Student: The target is a DUF4352 domain-containing protein from Gulosibacter sp. 10, possibly just one domain of it. Where does our 68-residue minibinder sit?

Target sequence: MAETERPRYTYDYAETAEEETAVESELDTYAVGETVELTDTIITIDSIEPVESFPMECMDTYYPPQGRSLFAVHATVTNTGNEVIYPDGQLLGSTWVTWRADDDTEMNYAFPGCTLAGEPQNGLMNGETASFPMLIESAGDAQPGWVEFDDASSAYPIVIILQEGLEVVFE

Starting binder: SISVKELINRLKRVLRGYEVIIIVRGREYTLDEIYEIFRRNGVHSLPPPSKKREGLRILAERLDRVLQ

Structure prediction before any mutation:
């Protein structure tokens, strides 16, 4: 961008209520195990597996509410920005994070109120790297599909596909 | 809930490469204009969004209500 003027991002309330927003045919997509650079973090989703429950530091075990499936996601994050980052599967630094099941429904990020086993107890400062678990839940038997990073480095979400062979079309 | 200031600041960070315009009732508003309108009308907190499009919708919906 050689000019000083920024492109406009327009949100029209009347039109958006009618699902008018741009149709996207493809996204920047990555796979589990690939390293993704975001505005103030570098993240890799190392693994994701179904679990019946998950251990916590100050309580015995987290169990999902009845009717949900629980998954443990292991991620490695490096803080490349200027602010302290705490492990948070919904807001990683300045990046909003949304988890989607393979049926395109939003998955819940579990906040059990207690530090998970293996979760760092302190924030990450600039240059620090931590590996930690995150818990996500789907309704019924829906499986993890992908995670969307709503990051300033891209006008469109950056996506990590959580299920081999799954294709995502952002509408 | 999230404060109006925090929501607007997050939207500015996520969309920092853009001039963000919200259209309500056929009129264009910047995020700064919406902040000032909300401040003057006593709107200080909003439901927390999970993504930028939801954040924009929440601002637009409340702005529509304030402008009535």
């Amino acid at each position: 961008m050689a000019e000083t003027e920024r492109p406009r991002y327009t949100y029209d309330y009347a039109e958006t209520a009618e699902e008018e927003t741009a149709v996207e045919s493809e996204l920047d997509t990555y796979a589990v195990g690939e390293t993704v650079e975001l505005t103030d973090t570098i993240i890799t989703i190392d693994s994701i597996e179904p679990v019946e429950s998950f251990p916590m530091e100050c309580m015995d075990t987290y169990y999902p509410p009845q009717g949900r499936s629980l998954f443990a996601v292991h991620a490695t994050v490096t803080n490349t920005g200027n602010e302290v980052i705490y492990p948070d599967g919904q807001l990683l630094g300045s990046t909003w994070v949304t988890w989607r099941a393979d049926d395109d429904t939003e998955m819940n990020y579990a906040f059990p109120g207690c530090t998970l086993a293996g979760e760092p107890q302190n924030g990450l400062m600039n240059g620090e790297t931590a590996s930690f678990p995150m818990l996500i839940e789907s309704a019924g038997d829906a499986q993890p599909g992908w995670v969307e990073f709503d990051d300033a480095s891209s006008a469109y979400p950056i996506v990590i596909i959580l299920q081999e062979g799954l294709e995502v079309v952002f509408e | 809930s999230i404060s109006v200031k925090e929501l607007i600041n997050r939207l500015k960070r996520v969309l920092r490469g853009y001039e963000v315009i919200i259209i309500v009732r056929g009129r264009e508003y910047t995020l700064d204009e919406i902040y000032e309108i909300f401040r003057r009308n006593g709107v200080h907190s909003l439901p927390p969004p999970s993504k930028k499009r939801e954040g924009l919708r929440i601002l637009a919906e409340r702005l529509d209500r304030v402008l009535q």

Tutor: Its first strand pairs with the target's strand around Tyr9 and Tyr11, while its helices reach the target's Tyr13, Trp96 and Asp150. All structures and binding effects here are computational predictions, not measurements. Each variant is compared with the parent sequence, the best design so far.

Student: Is E28F with E61L favourable or unfavourable for binding?

Tutor: Predicted to be unfavourable. Binder Glu28 forms a salt bridge with target Arg8, and Glu61 rests against target Tyr13. Phenylalanine cannot keep that charge pairing, but the variant has no reliable pose to show which substitution matters.

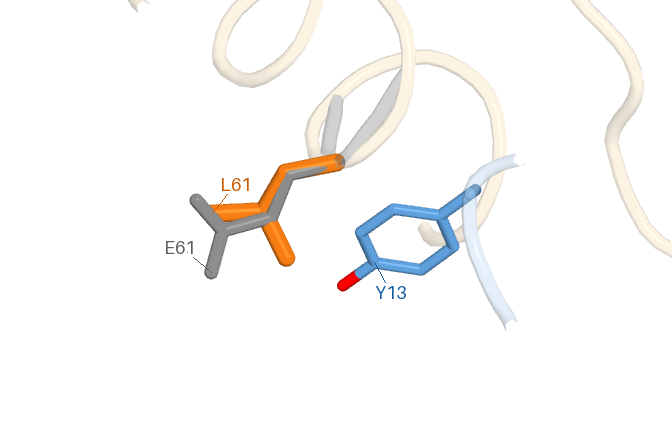
E61L near target Tyr13, overlaid on the parent's pose, with the old side chain gray, the new one orange and target residues blue. The close-ups each come from a single predicted structure, whose polar contacts are dashed; some don't hold up in repeat predictions, and the text doesn't count them.

Student: Does K51Y bind more tightly or more loosely?

Tutor: Neither; it is expected to bind about as well. The binder's loop lysine only grazes target Trp96 and Asp150, whereas tyrosine lies against Asp150, Tyr156, Pro157 and Phe170. The extra packing brings no clear gain, so the parent stays.

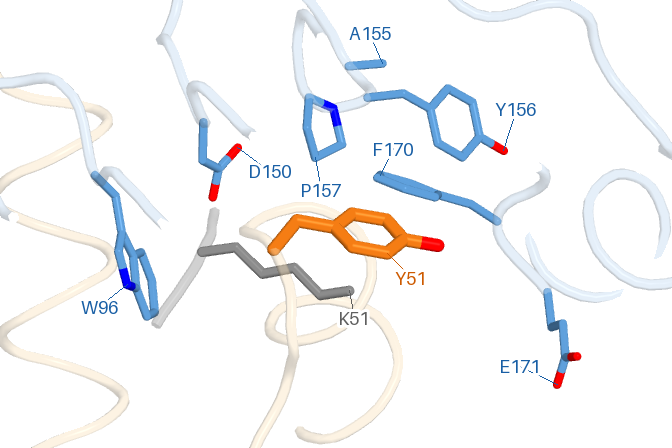
K51Y with target Trp96, Asp150, Tyr156, Pro157 and Phe170.

Student: Does R16K with K51Y leave affinity intact?

Tutor: Predicted affinity actually rises greatly. Binder loop residue Arg16 hardly reaches the target, but Lys16 forms salt bridges with target Asp40 and Glu83 and touches Ser94. Tyr51 again meets the target's aromatic patch. Since K51Y alone looks neutral, lysine's fit between the acids probably matters, though it may need the tyrosine. This becomes the parent sequence.

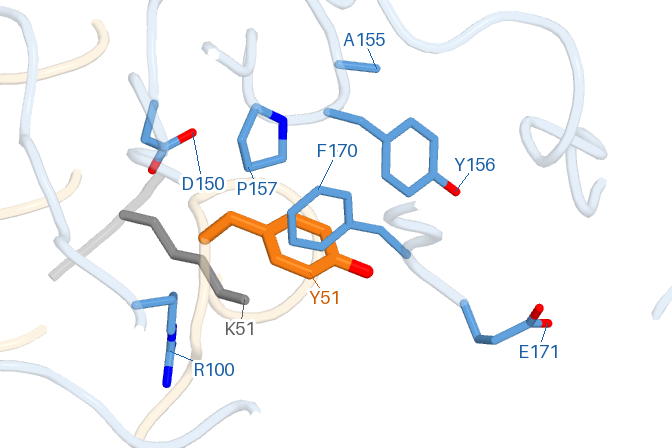
K51Y with target Asp150, Tyr156, Pro157 and Phe170.

Student: Is R40K with Y51S predicted to bind more strongly?

Tutor: No, it appears much weaker, with no dependable pose. Binder Arg40, in the second helix, has no stable target contact. Serine is too small to match Tyr51's packing against target Tyr156, Pro157 and Phe170, although neither substitution is isolated.

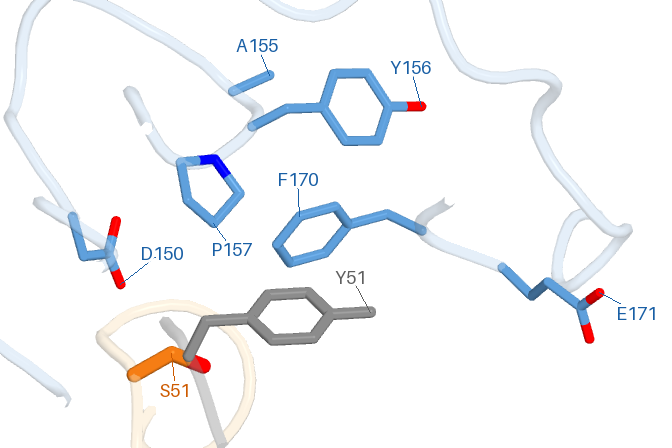
Y51S with target Tyr156, Pro157 and Phe170.

Student: How does Y51K with L56I change affinity?

Tutor: It probably lowers it sharply, and the pose is uncertain. The binder gives up Tyr51's ring and alters Leu56, which sits against target Tyr9 and Tyr11 from the third helix. Isoleucine branches nearer the backbone and may fit poorly, but the effects cannot be separated.

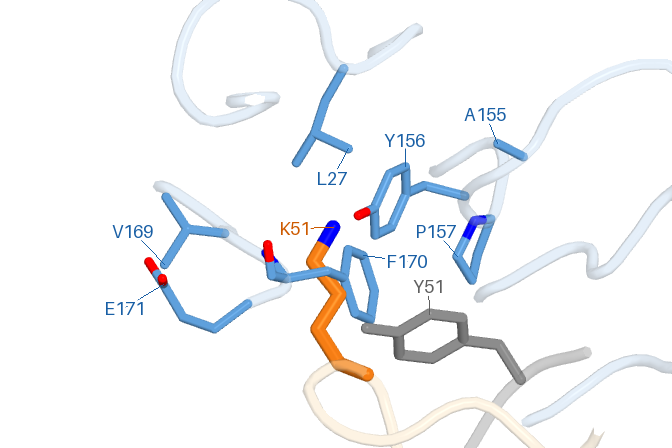
Y51K, overlaid on the parent's pose, near target Tyr156, Pro157 and Phe170.

Student: Are I22W, I23W, R53W and D64I together favourable or unfavourable?

Tutor: Strongly unfavourable in the prediction. Binder Ile22 and Ile23 belong to the pairing strand, Arg53 contacts target Tyr11, Ala155 and Tyr156, and Asp64 contacts target Tyr13. Three tryptophans might crowd this region, but no trustworthy pose shows it.

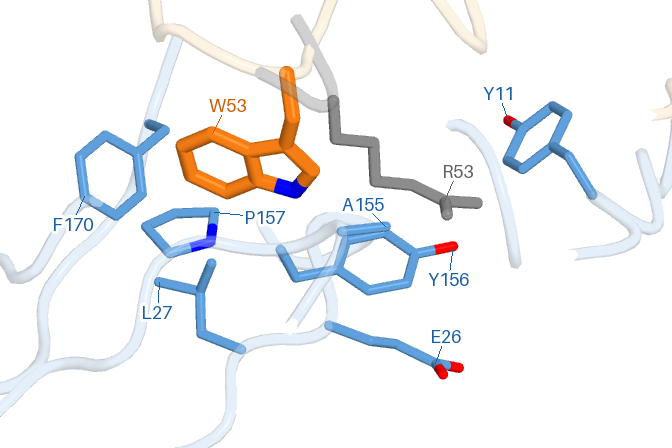
R53W with target Tyr11, Ala155 and Tyr156.

Student: Does R10F with Y51H bind more tightly or more loosely?

Tutor: More loosely, as modelled. Arg10, in the binder's first helix, packs against target Trp96, while Phe10 merely brushes Asp150. His51 keeps only target Pro157, and binder Lys16 loses its bridge to target Asp40. Any of these losses could contribute.

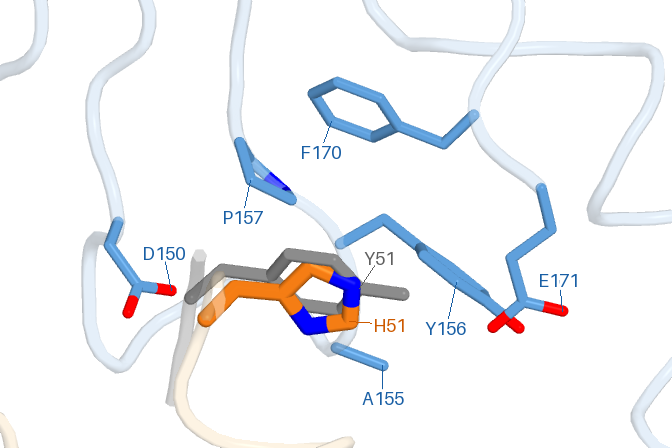
Y51H with target Tyr156, Pro157 and Phe170.

Student: Does R13Y leave affinity intact?

Tutor: No, predicted affinity drops. Binder Arg13, also in the first helix, touches target Leu91 and Trp96 and hydrogen-bonds to Gly93's backbone. Tyrosine keeps the Leu91 contact and that bond but trades Trp96 for Ser94, which binder Lys16 stops touching. Arginine may suit the tryptophan ring better.

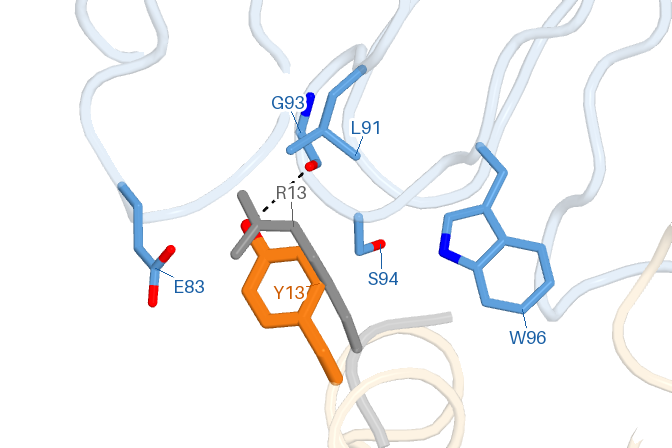
R13Y with target Leu91, Gly93, Ser94 and Trp96.

Student: Is Y18P with L56A predicted to bind more strongly?

Tutor: No, it appears far weaker and lacks a credible pose. Binder loop residue Tyr18 covers target Pro7 and Tyr9, with a backbone hydrogen bond to Arg6. Proline restricts the backbone, and alanine removes most of Leu56's bulk. Both plausibly uncover target Tyr9.

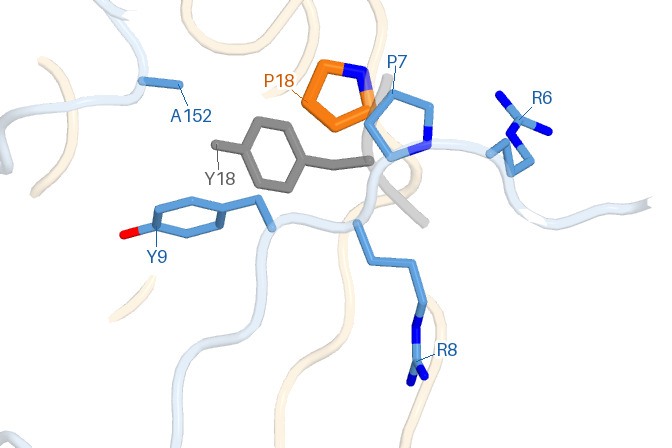
Y18P with target Arg6, Pro7 and Tyr9.

Student: How do I22L, I23L, K52H and D64E together change affinity?

Tutor: They probably raise it, and become part of the parent sequence. Binder Leu22 packs against target Tyr11, which isoleucine only skims, and Leu23 preserves the strand pairing. In the third helix, His52 exchanges lysine's salt bridge to target Asp150 for hydrogen bonds to Asp150 and Tyr9. Glu64 keeps target Tyr13 without aspartate's close approach to the like-charged Glu15. This variant alone cannot apportion credit.

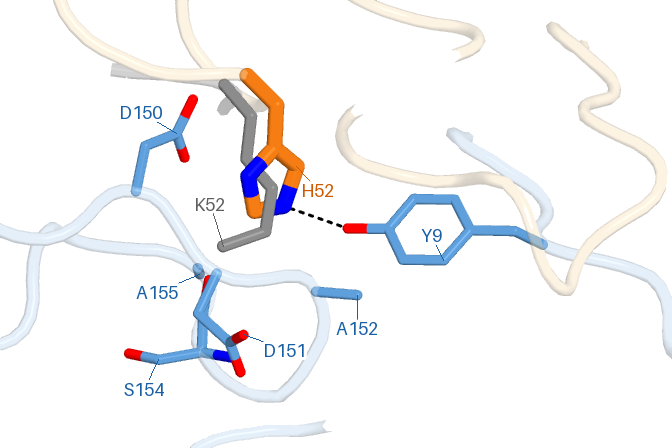
K52H with target Tyr9, Asp150 and Ser154.

Student: Is R10V favourable or unfavourable?

Tutor: Computed to be unfavourable. Binder Arg10 lies against target Trp96, whereas valine makes no lasting contact. Arginine's reach and its charged, flat tip probably suit that ring.

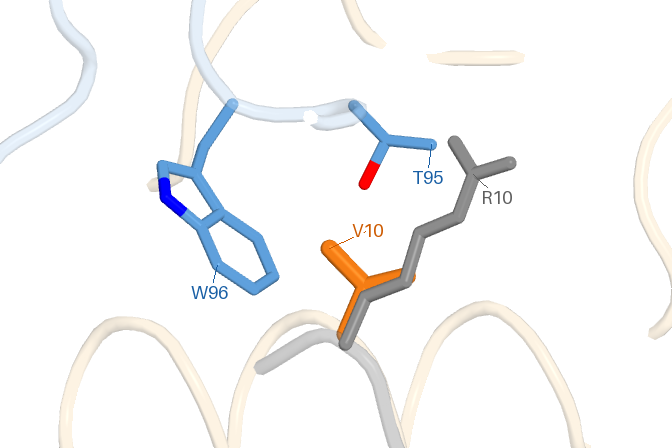
R10V with target Thr95 and Trp96.

Student: Does K16W bind more tightly or more loosely?

Tutor: More loosely, by prediction. Tryptophan touches target Glu83 but gives up binder Lys16's salt bridge to target Asp40. This acidic spot seems to want a well-placed positive charge, which the starting arginine apparently does not deliver either.

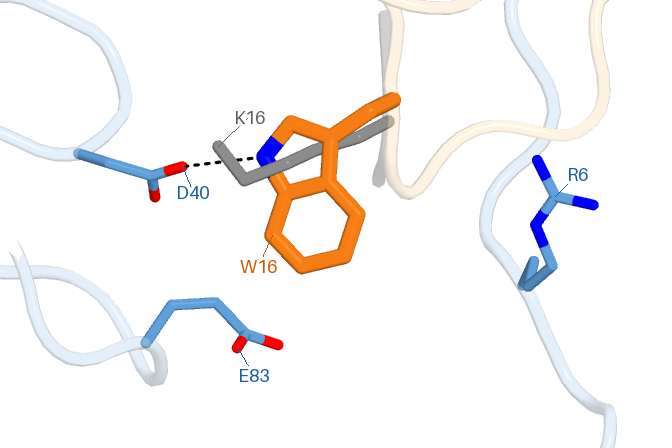
K16W with target Arg6, Asp40 and Glu83.

Student: Does H52K leave affinity intact?

Tutor: No, modelled affinity drops. Lysine regains its salt bridge to target Asp150 but loses histidine's hydrogen bond to target Tyr9, and binder Lys16's bridge to target Asp40 disappears. This reversal supports His52's share in the earlier gain, perhaps because it links Tyr9 and Asp150.

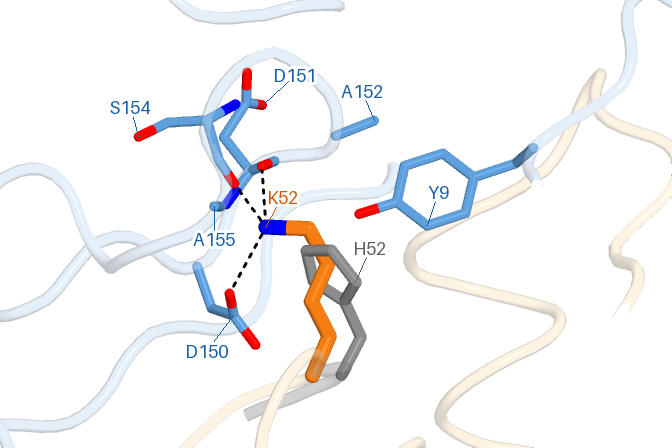
H52K with target Tyr9, Asp150 and Ser154.

Student: Is R39L predicted to bind more strongly?

Tutor: Yes, it appears much stronger, and becomes the parent sequence. Neither side chain at this position in the binder's second helix holds a target contact, so direct contacts do not explain it. Elsewhere, binder Arg13 regains target Leu91 and Gly93, and binder Lys16 regains target Ser94. Leucine might steady the binder's fold.

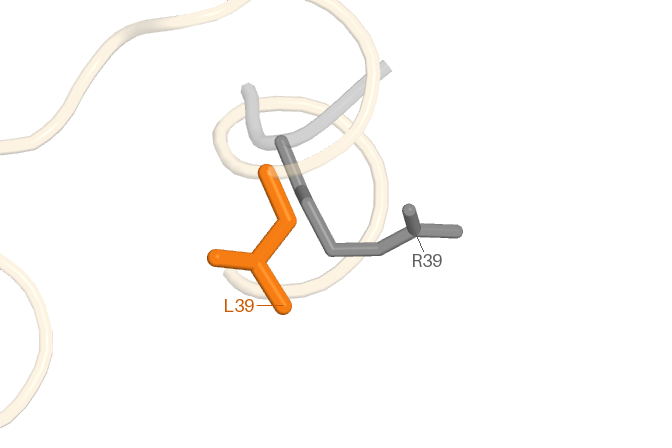
R39L, with no target residue near enough to draw.

Student: How does R10F with R57F change affinity?

Tutor: It probably lowers it substantially. Binder Phe10 again misses target Trp96. In the third helix, Phe57 trades arginine's Tyr11 packing and Glu20 salt bridge for target Tyr13 and Ala17. Binder Arg13 and Lys16 lose contacts too, and the blame cannot be divided.

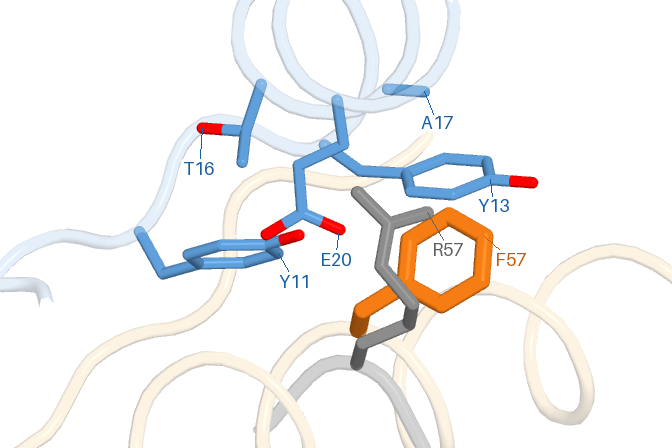
R57F with target Tyr11, Tyr13, Ala17 and Glu20.

Student: Is Y51W favourable or unfavourable?

Tutor: Strongly unfavourable, as predicted. Tryptophan keeps target Asp150 and Pro157, swaps Tyr156 for Phe170 and hydrogen-bonds to Ala155's backbone. However, binder Arg13 loses target Leu91 and Gly93, and binder Lys16 loses its backbone bond to target Arg6. The larger ring may shift the whole binder.

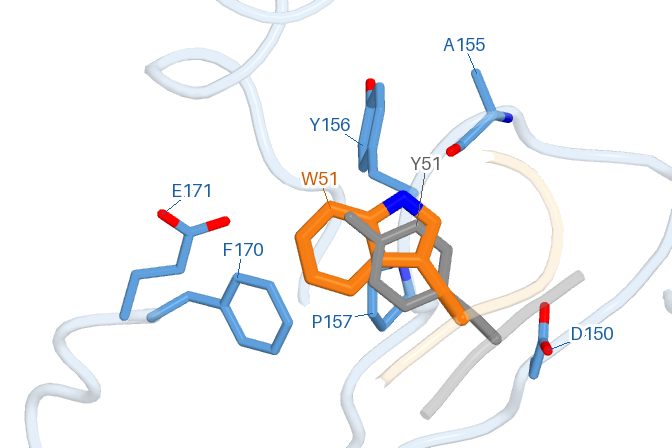
Y51W with target Asp150, Ala155, Tyr156, Pro157 and Phe170.

Student: Which design is best overall?

Tutor: The one carrying R16K, I22L, I23L, R39L, K51Y, K52H and D64E. It has a confidently modelled interface and far stronger predicted binding than the start.

Final binder: SISVKELINRLKRVLKGYEVILLVRGREYTLDEIYEIFLRNGVHSLPPPSYHREGLRILAERLERVLQ

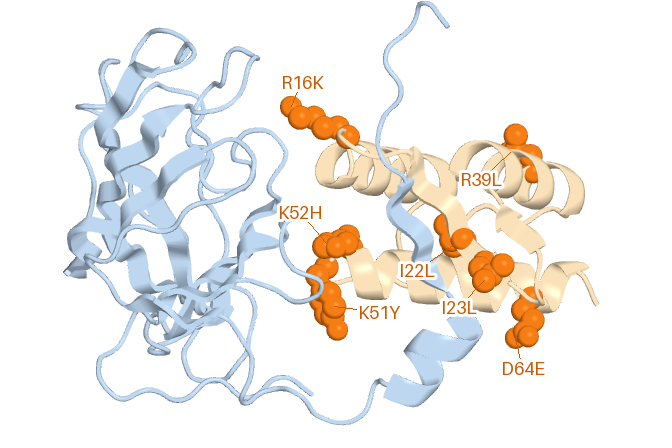
The final complex, with the target pale blue, the binder pale orange and side chains that differ from the start as orange spheres.

Student: What does this target want from a binder?

Tutor: The predictions favour backbone pairing from binder Glu19, Ile21 and Leu23 along the target's Pro7 to Tyr13 stretch. Binder Tyr18, Leu22, Leu56 and Ala60 cover that stretch's tyrosines, though none is varied alone.

Around this core, they favour binder arginines at 10 and 13 against target Trp96, lysine at 16 beside target Asp40 and Glu83, and histidine at 52 between target Tyr9 and Asp150. Tyrosine at binder position 51 suits target Tyr156 and Pro157, and leucine at 39 helps from outside the interface. The salt bridges from binder Glu28 to target Arg8 and binder Arg57 to target Glu20 look worth keeping, on evidence from paired substitutions only.

They disfavour replacing those charged contacts with hydrophobic or aromatic side chains, or enlarging Tyr51 to tryptophan. New local contacts can come at the cost of others across the interface.